# Mutating a minibinder against a Pseudomonas adhesin E-like protein

The target is a surface-adhesin protein E-like domain-containing protein from Pseudomonas.

Target sequence: MTATRTPIIVCAAALPVTAMGADTPKSAQDFQDSDTWHEVFKGANDQTVSTKGAVRTDAGRYEVWFKIESPLPHICHGNAFARSPADSVICESEKRSKAESSVSYYEINCARGTSRITQSIDYNFEGEVITQSDNESAKWTRPFPDSIGEGLNRLFCKQGN

Starting binder sequence: MEVEEIRENGKFLEILEATDEEGRTITVYVYEVDDPDEGILRVYVVVYEGDEEPIIRVEHVRR

In silico complex, binder last:
Amino acid sequence: MTATRTPIIVCAAALPVTAMGADTPKSAQDFQDSDTWHEVFKGANDQTVSTKGAVRTDAGRYEVWFKIESPLPHICHGNAFARSPADSVICESEKRSKAESSVSYYEINCARGTSRITQSIDYNFEGEVITQSDNESAKWTRPFPDSIGEGLNRLFCKQGN
Amino acid sequence: MEVEEIRENGKFLEILEATDEEGRTITVYVYEVDDPDEGILRVYVVVYEGDEEPIIRVEHVRR
């Protein structure tokens, strides 16, 4: 039995890359051979999406690490000293159960408009792993409209390959 | 959303405890609920010692 949880981040992720930041790089060449995380767009709910180590493996084929970073859970916002005892324990539960960051290895086939995630790991707000998956045989699928996956595919599969 | 519905249909996850400034015990029952309209929710059923009516707090599960 595999304990692997498929990350639903790709399916539940918010809107595409458009107009999210004036300084956001606009092409795959901006990210190739990068040894550092580089923010590429914002997601819904104040998430940020970054990429690292993008490589072109063939014409129209890319592989890249991407990271989604999330803000603190809503119950944890504001002044902790004003937070009720109930809200304080709820905030700590939220910080353990929800991902602060999710790191995934993403493979892109531009000719078919498909992609897949072959590795994924989620860290909570306390730095602990809460989910992890590794499936080198993951199915190739077409990203859903308005997903992070669609945004990544558009970023790397732009005209001027 | 009613407590009975949460207890019957939700997946129980954990119990949290706190104490208010007056020394009352606060018990929080944590559930995960798969709502057809809202998706996966974390539901906190907050029970103050001595009170019969719980307070319901709901948070969306984020990815």
């Amino acid at each position: 039995m595999t304990a692997t949880r498929t990350p639903i981040i790709v399916c539940a992720a918010a809107l595409p890359v458009t107009a999210m930041g004036a300084d956001t790089p606009k092409s795959a060449q901006d990210f190739q051979d990068s040894d550092t995380w580089h923010e590429v767009f914002k997601g819904a709910n104040d998430q940020t999406v970054s990429t690292k180590g993008a490589v072109r493996t063939d014409a129209g084929r890319y592989e890249v690490w991407f990271k989604i970073e999330s803000p603190l859970p809503h119950i944890c916002h504001g002044n902790a000293f004003a937070r009720s005892p109930a809200d304080s324990v709820i905030c700590e539960s939220e910080k353990r159960s929800k991902a602060e960051s999710s790191v995934s290895y993403y493979e892109i086939n531009c000719a078919r408009g498909t992609s897949r995630i072959t590795q994924s790991i989620d860290y909570n707000f306390e730095g602990e792993v809460i989910t992890q998956s590794d499936n080198e045989s993951a199915k190739w699928t077409r990203p859903f409209p308005d997903s992070i996956g669609e945004g990544l595919n558009r970023l790397f599969c732009k005209q001027g390959n | 959303m009613e407590v009975e519905e949460i207890r019957e249909n939700g997946k129980f996850l954990e119990i949290l405890e706190a104490t208010d400034e007056e020394g009352r015990t606060i018990t929080v029952y944590v559930y995960e609920v798969d709502d057809p309209d809202e998706g996966i929710l974390r539901v906190y059923v907050v029970v103050y010692e001595g009170d019969e009516e719980p307070i319901i707090r709901v948070e969306h599960v984020r990815r």

All structures and binding outcomes here come from computational prediction, and none has been measured in an experiment.

## 1. E14D

With E14D, the predicted association of the binder with the target seems to hold. In the starting design, our first baseline, E14 sits on the binder's first strand, hydrogen bonds to target S93 and forms a salt bridge with target R96. Aspartate keeps the negative charge but is one methylene shorter, and it makes no lasting contact with the target.

Losing both interactions at no apparent cost suggests that they contribute little, as is common for polar pairs that compete with water. The mutant offers no gain, so the baseline keeps E14.

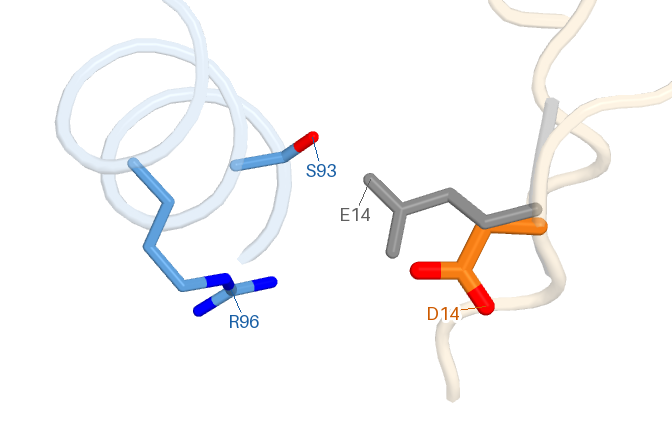
E14D beside target S93 and R96, with the old side chain in gray, the new one in orange and target residues in blue. Here and below, any dashes link polar atoms that lie close in one sampled model; the text follows the consensus of the predictions, so the two can differ.

## 2. A18E

Here A18E sharply lowers predicted binding. Binder A18, further along the first strand, rests its methyl group against P85 and V89, two nonpolar residues in a helical stretch of the target. With glutamate in its place, the model cannot settle on a bound arrangement.

Glutamate is both larger and charged, so it could crowd this patch or lose favorable contact with water. This mutant alone cannot separate those explanations. A18 stays.

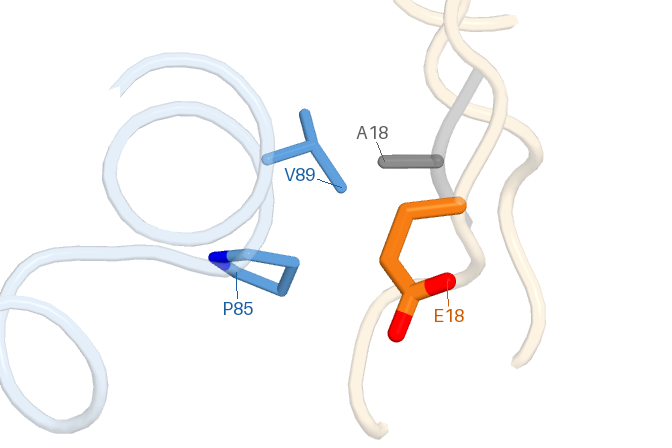
A18E shown with target P85 and V89.

## 3. A18M

Given A18M, the model would expect greatly diminished binding. Methionine is nonpolar and flexible, chemically a reasonable partner for target P85 and V89, yet the alanine's contacts with them give way to an uncertain placement of the binder.

Since an uncharged replacement also fares badly, size is the simpler explanation. The strand probably lies so close to the target that little more than a methyl group fits comfortably. The baseline is unchanged.

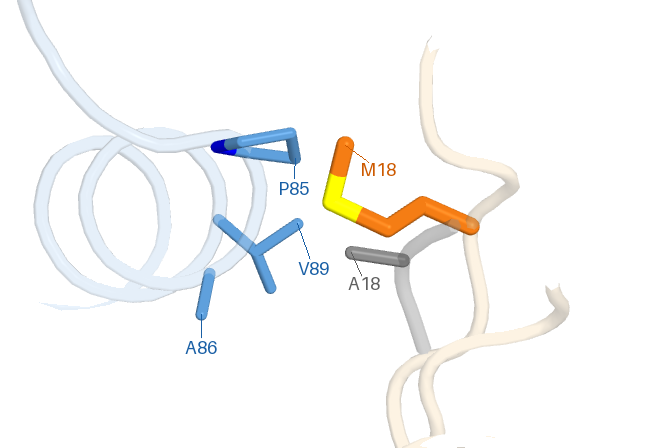
A18M shown with target P85, A86 and V89.

## 4. E59Y

The binder with E59Y is predicted to bind the target more avidly than the baseline. On the binder's fourth strand, E59 lies against target E94, bringing two negative charges together. Tyrosine removes that pairing and makes a nonpolar contact with target I75.

The effects spread beyond the mutated residue. Binder Y44 now touches and hydrogen bonds to target S93, while the backbone of binder H60 gives up its hydrogen bond to target K98. Relief of repulsion and the new hydrophobic contact probably both help, though one substitution cannot tell us their shares. E59Y joins the baseline.

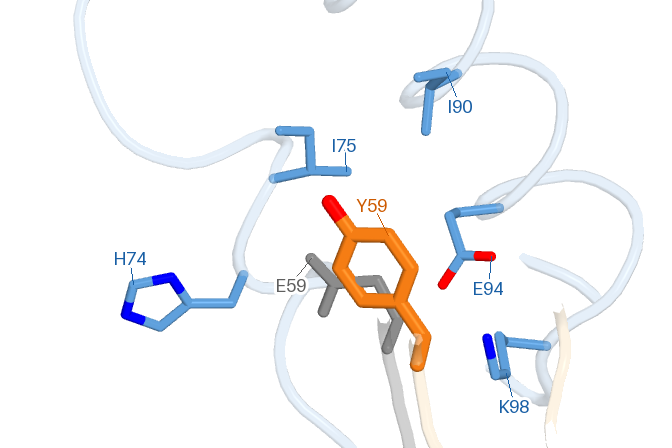
E59Y shown with target H74, I75, I90, E94 and K98.

## 5. Y44N

With Y44N, predicted association seems to deteriorate severely. Binder Y44, on the third strand, does two jobs: it lies against target I90, S93 and E94, and it hydrogen bonds to the last two. The asparagine mutant has no reliably modelled position on the target.

Asparagine can form hydrogen bonds, but it is much shorter and has no aromatic face to lay over I90. Polarity alone appears insufficient here, and Y44 is retained.

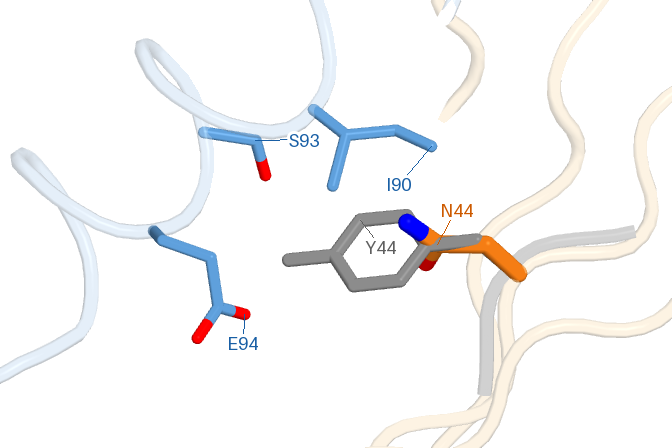
Y44N with target I90, S93 and E94, the mutant laid onto the earlier design's pose.

## 6. R42K

Here R42K lowers predicted binding by a wide margin. Binder R42, next to Y44 on the same face of the third strand, hydrogen bonds to target S93 and forms a salt bridge with E94. Lysine makes both interactions and also hydrogen bonds to S97.

The contacts therefore do not explain the loss. Arginine's broad, flat guanidinium group may hold these partners in a better geometry than lysine's single amino group, but that is conjecture. A conservative swap can keep the same partners and still fare much worse. R42 remains.

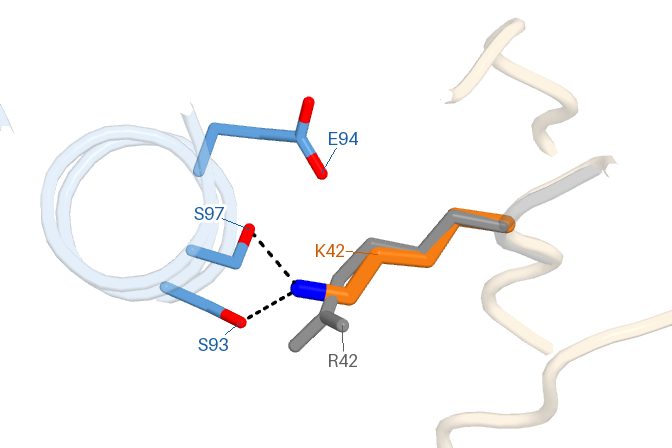
R42K with target S93, E94 and S97, the old binder laid onto the new pose.

## 7. Y44W

Given Y44W, the model would expect much weaker binding. Tryptophan supplies an aromatic surface, but the model no longer docks the binder with any certainty, so the tyrosine's contacts with target I90, S93 and E94 have no dependable replacement.

The indole is wider than tyrosine's ring, and its hydrogen bond donor points in a different direction. The site seems to need a particular shape as well as aromatic character. The baseline keeps its tyrosine.

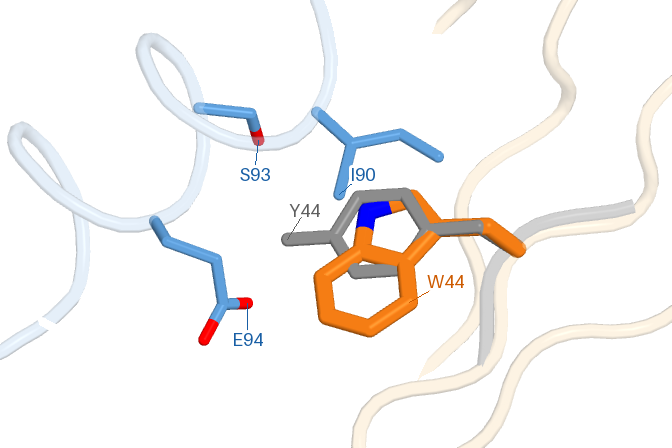
Y44W with target I90, S93 and E94, the mutant laid onto the earlier design's pose.

## 8. Y44S

The binder with Y44S is expected to bind far less avidly than the baseline. Serine retains a hydroxyl group, but holds it close to the backbone, whereas tyrosine carries it at the far end of a rigid ring. Again, no well-defined complex emerges.

Serine presumably can neither reach target S93 and E94 nor cover I90. A functional group is useful only if the side chain delivers it to the right place. The mutation is dropped.

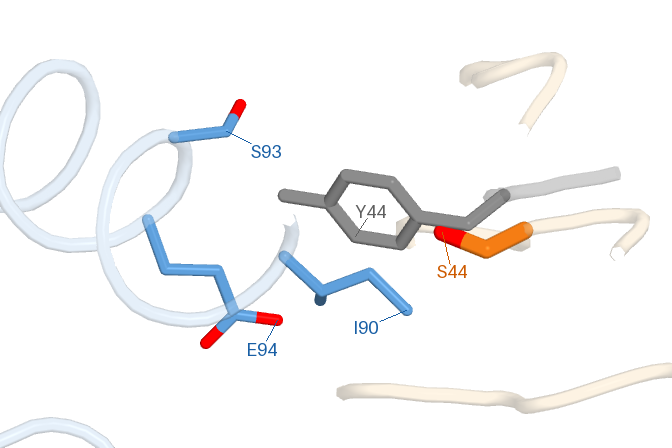
Y44S shown with target I90, S93 and E94.

## 9. Y44H

With Y44H, the modelled association seems to weaken drastically. Histidine combines an aromatic ring with hydrogen bonding, but it is shorter and more polar than tyrosine, and the binder's placement is once more unresolved.

Taken together, asparagine, tryptophan, serine and histidine suggest that this position needs tyrosine's whole combination: a ring that fits against target I90 and a hydroxyl that reaches S93 and E94. Y44 is kept.

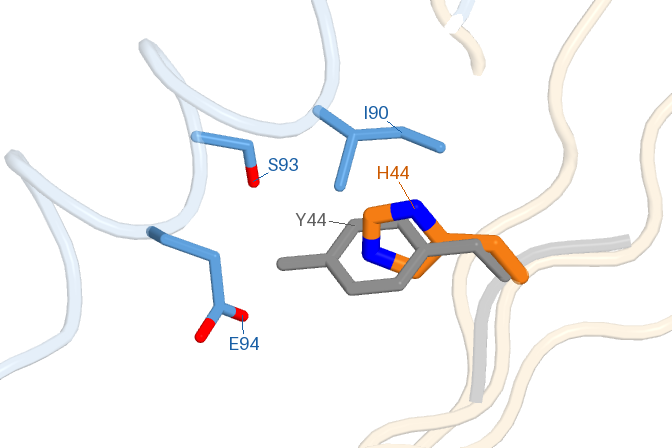
Y44H with target I90, S93 and E94, the mutant laid onto the earlier design's pose.

## 10. H60E

Here H60E causes a steep fall in predicted binding. Binder H60, on the fourth strand, only grazes K98 in a target loop. An acid near a lysine might seem favorable, yet the mutant yields no trustworthy bound structure.

So slight a contact does not account for so large an effect. One possibility lies within the binder, which is already rich in acidic residues: another negative charge could unsettle the strand that carries Y59. The baseline stands.

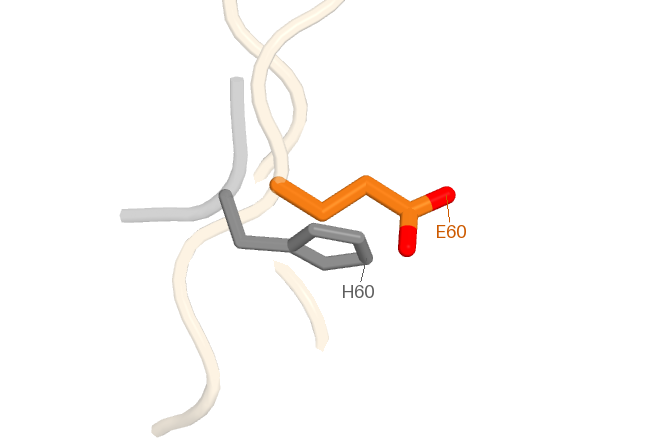
H60E with the mutant laid onto the earlier design's pose, where no target residue is close enough to be drawn.

## 11. E14Y

Given E14Y, the model would expect binding that is markedly diminished. Tyrosine replaces the binder glutamate that pairs with target S93 and R96, and the model is left unsure where the binder sits.

Recall that E14D loses those same contacts without a predicted penalty, so their loss alone is an unlikely cause. The ring may be too bulky for this spot, or a negative charge near R96 may help even without a steady salt bridge. Either reading fits both mutants. E14 stays.

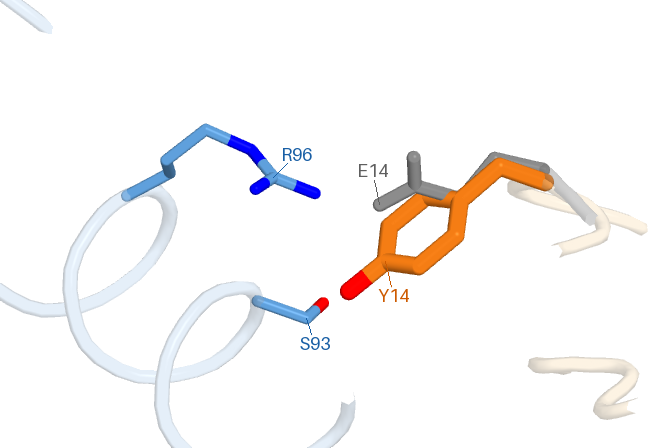
E14Y with target S93 and R96, the mutant laid onto the earlier design's pose.

## 12. A18E

The binder with A18E, now made on the baseline containing Y59, is predicted to bind much less avidly than that baseline. This time there is a complex to inspect, and the glutamate touches target P85 and V89 just as alanine does. Elsewhere, binder R57 and Y59 gain contact with target I90, while binder E14 loses its hydrogen bond to S93.

These changes suggest that the binder shifts to accommodate the larger side chain, leaving a charged residue against a nonpolar patch. New contacts need not mean a better fit. A18 is retained.

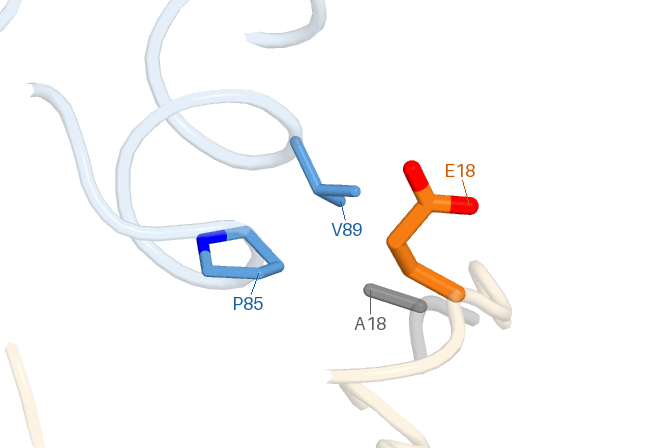
A18E shown with target P85 and V89.

## 13. L16V

With L16V, predicted association seems to deteriorate considerably. Binder L16 lies between E14 and A18 on the first strand and spans target V89 and S93. The shorter valine reaches only V89.

The interface also rearranges. Binder I26, V28 and R57 pick up contacts with target P85, V89 and I90, respectively, but binder A18 leaves P85 and V89, and Y59 leaves I75. Leucine's length plausibly helps set how the whole sheet sits on the target, so removing one carbon has distant consequences. The baseline keeps L16.

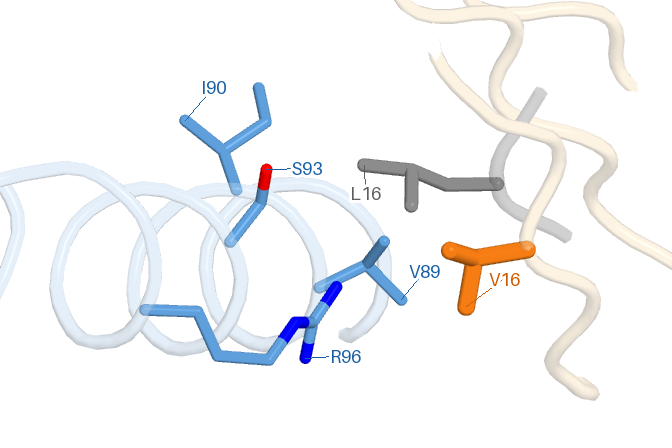
L16V shown with target V89, I90, S93 and R96.

## 14. R42H

Here R42H greatly lowers predicted binding. The binder arginine's hydrogen bond to target S93 and salt bridge with E94 are replaced by histidine hydrogen bonds to E94 and S97. The backbone of binder H60 also recovers its hydrogen bond to target K98.

Histidine is shorter and mostly uncharged at neutral pH, so it is probably a poorer partner for E94. Charge cannot be the whole story, because lysine keeps the salt bridge and also fares badly. Arginine's reach and shape likely matter too, and R42 stays.

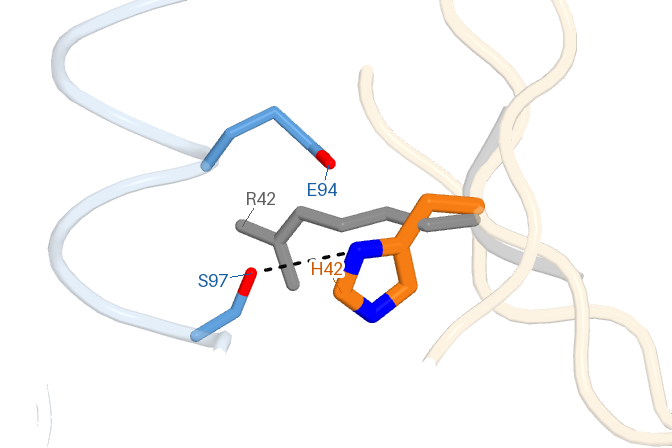
R42H with target E94 and S97, the old binder laid onto the new pose.

## 15. V61E

Given V61E, the model would expect essentially unaltered binding. Binder V61, near the end of the fourth strand, makes only glancing contact with target K98. Glutamate turns this into a salt bridge.

The charges are complementary, but a pair formed by two flexible side chains at the edge of an interface may gain little over leaving both in water. This echoes E14D, where removing a salt bridge makes little predicted difference. V61E is not carried forward.

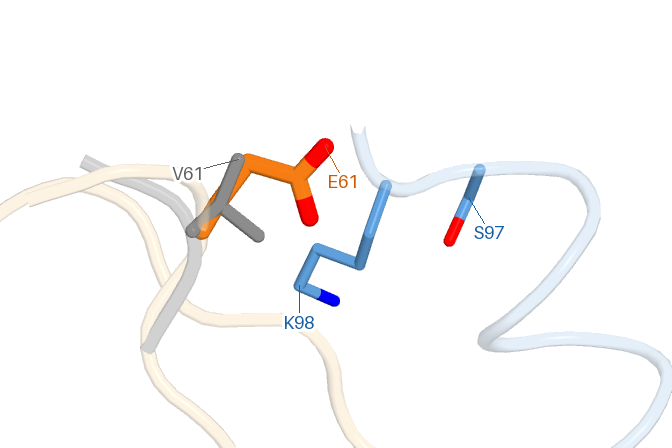
V61E shown with target S97 and K98.

## 16. A18Y

The binder with A18Y is expected to bind far less avidly than the baseline. A large, rigid ring replaces the methyl group that nestles against target P85 and V89, and the model finds no convincing way to seat the binder.

Glutamate, methionine and tyrosine differ widely in chemistry, but all are larger than alanine and all bring large predicted losses. Limited room is the most economical inference. A18 remains.

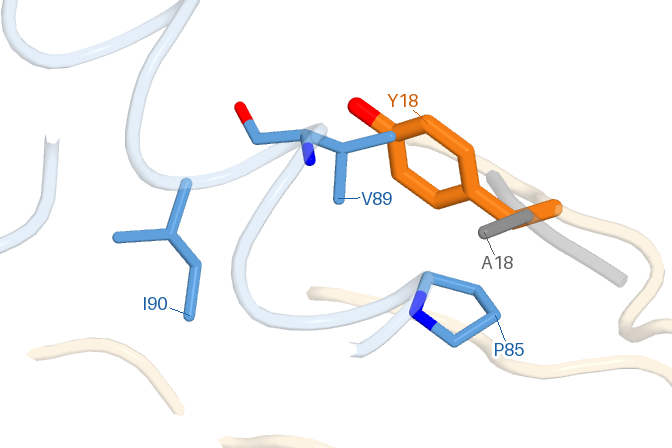
A18Y with target P85, V89 and I90, the mutant laid onto the earlier design's pose.

## 17. R42Y

With R42Y, the modelled association seems to decline sharply. Tyrosine can donate a hydrogen bond, but it has no positive charge to pair with target E94 and little flexibility to reach toward S93. The resulting complex is too uncertain for its contacts to be read.

Alongside lysine and histidine, this suggests that the position depends on arginine's combination of charge, length and hydrogen bond geometry. The baseline keeps R42.

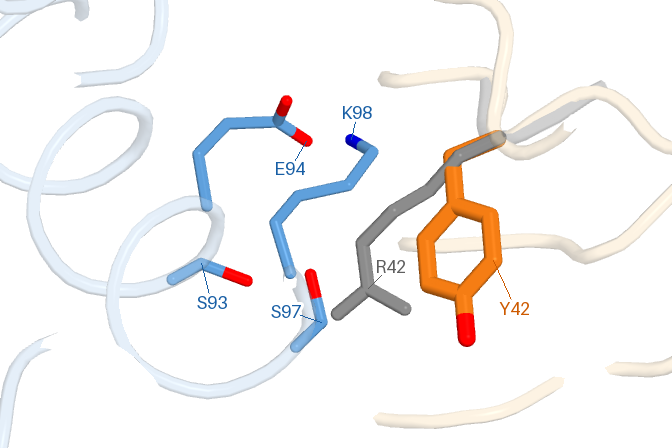
R42Y with target S93, E94, S97 and K98, the mutant laid onto the earlier design's pose.

## 18. H60Y

Here H60Y raises predicted binding. The binder histidine only brushes target K98, and the tyrosine has no persistent contact with the target at all. The gains appear elsewhere: binder Y48 meets target A86, Y59 adds contact with I90, and V61 settles against E94.

The benefit is therefore likely to be indirect. Neighboring side chains on a strand point to opposite faces, and tyrosine is well suited to β-sheets, so Y60 may steady the strand that presents Y59 and V61. That would also fit the loss with glutamate, which favors strands less, though the contacts do not establish it. H60Y joins the baseline.

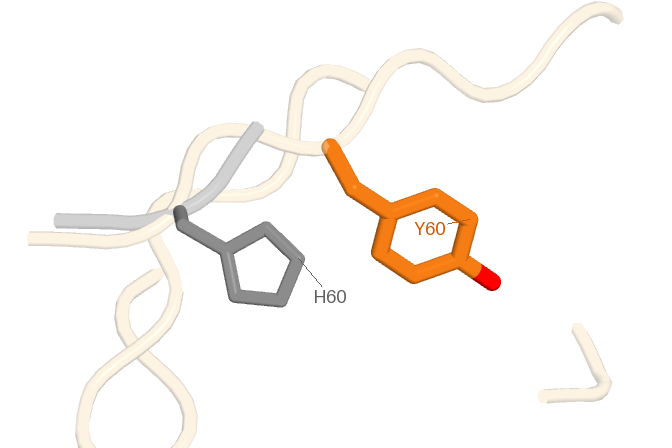
H60Y with the old binder laid onto the new pose, where no target residue is close enough to be drawn.

## The final design

The best design carries E59Y+H60Y. It is predicted to bind far better than the starting design, and its interface is modelled with confidence.

Final binder sequence: MEVEEIRENGKFLEILEATDEEGRTITVYVYEVDDPDEGILRVYVVVYEGDEEPIIRVYYVRR

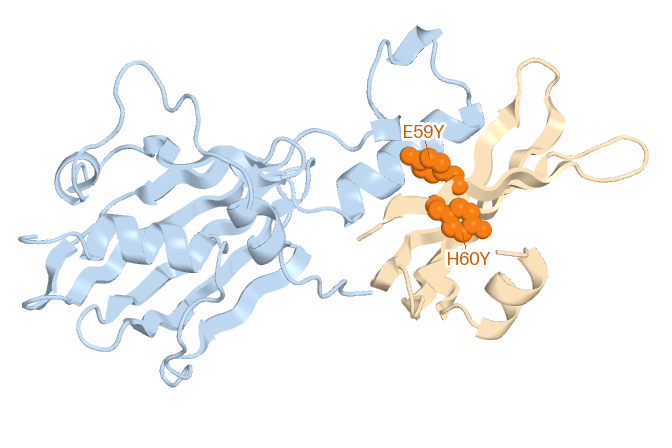
The whole final complex, with the target in pale blue, the binder in pale orange and the side chains that differ from the start as orange spheres.

## What this target wants

The predictions favor a sheet fitted closely against the target's helical surface from P85 to S97. On the binder, they favor a small alanine at 18 against target P85 and V89, leucine at 16 spanning V89 and S93, arginine at 42 pairing with S93 and E94, and tyrosine at 44 covering I90 while hydrogen bonding to S93 and E94. Tyrosine is also preferred at 59, where it meets target I75 and I90, and at 60, where it seems to act indirectly.

Around this core, binder Y48 touches target A86, R57 pairs with D87, and R63 engages E94 and S97, although none of these is tested by mutation. Binder position 14 accepts either acidic residue, and position 61 accepts valine or glutamate.

The predictions argue against enlarging binder A18, shortening L16, or replacing R42 or Y44, even with similar residues. They also disfavor tyrosine at 14, glutamate at 60, and an acid at 59 beside target E94. A close fit on the helix appears to count for more than extra salt bridges at its margins.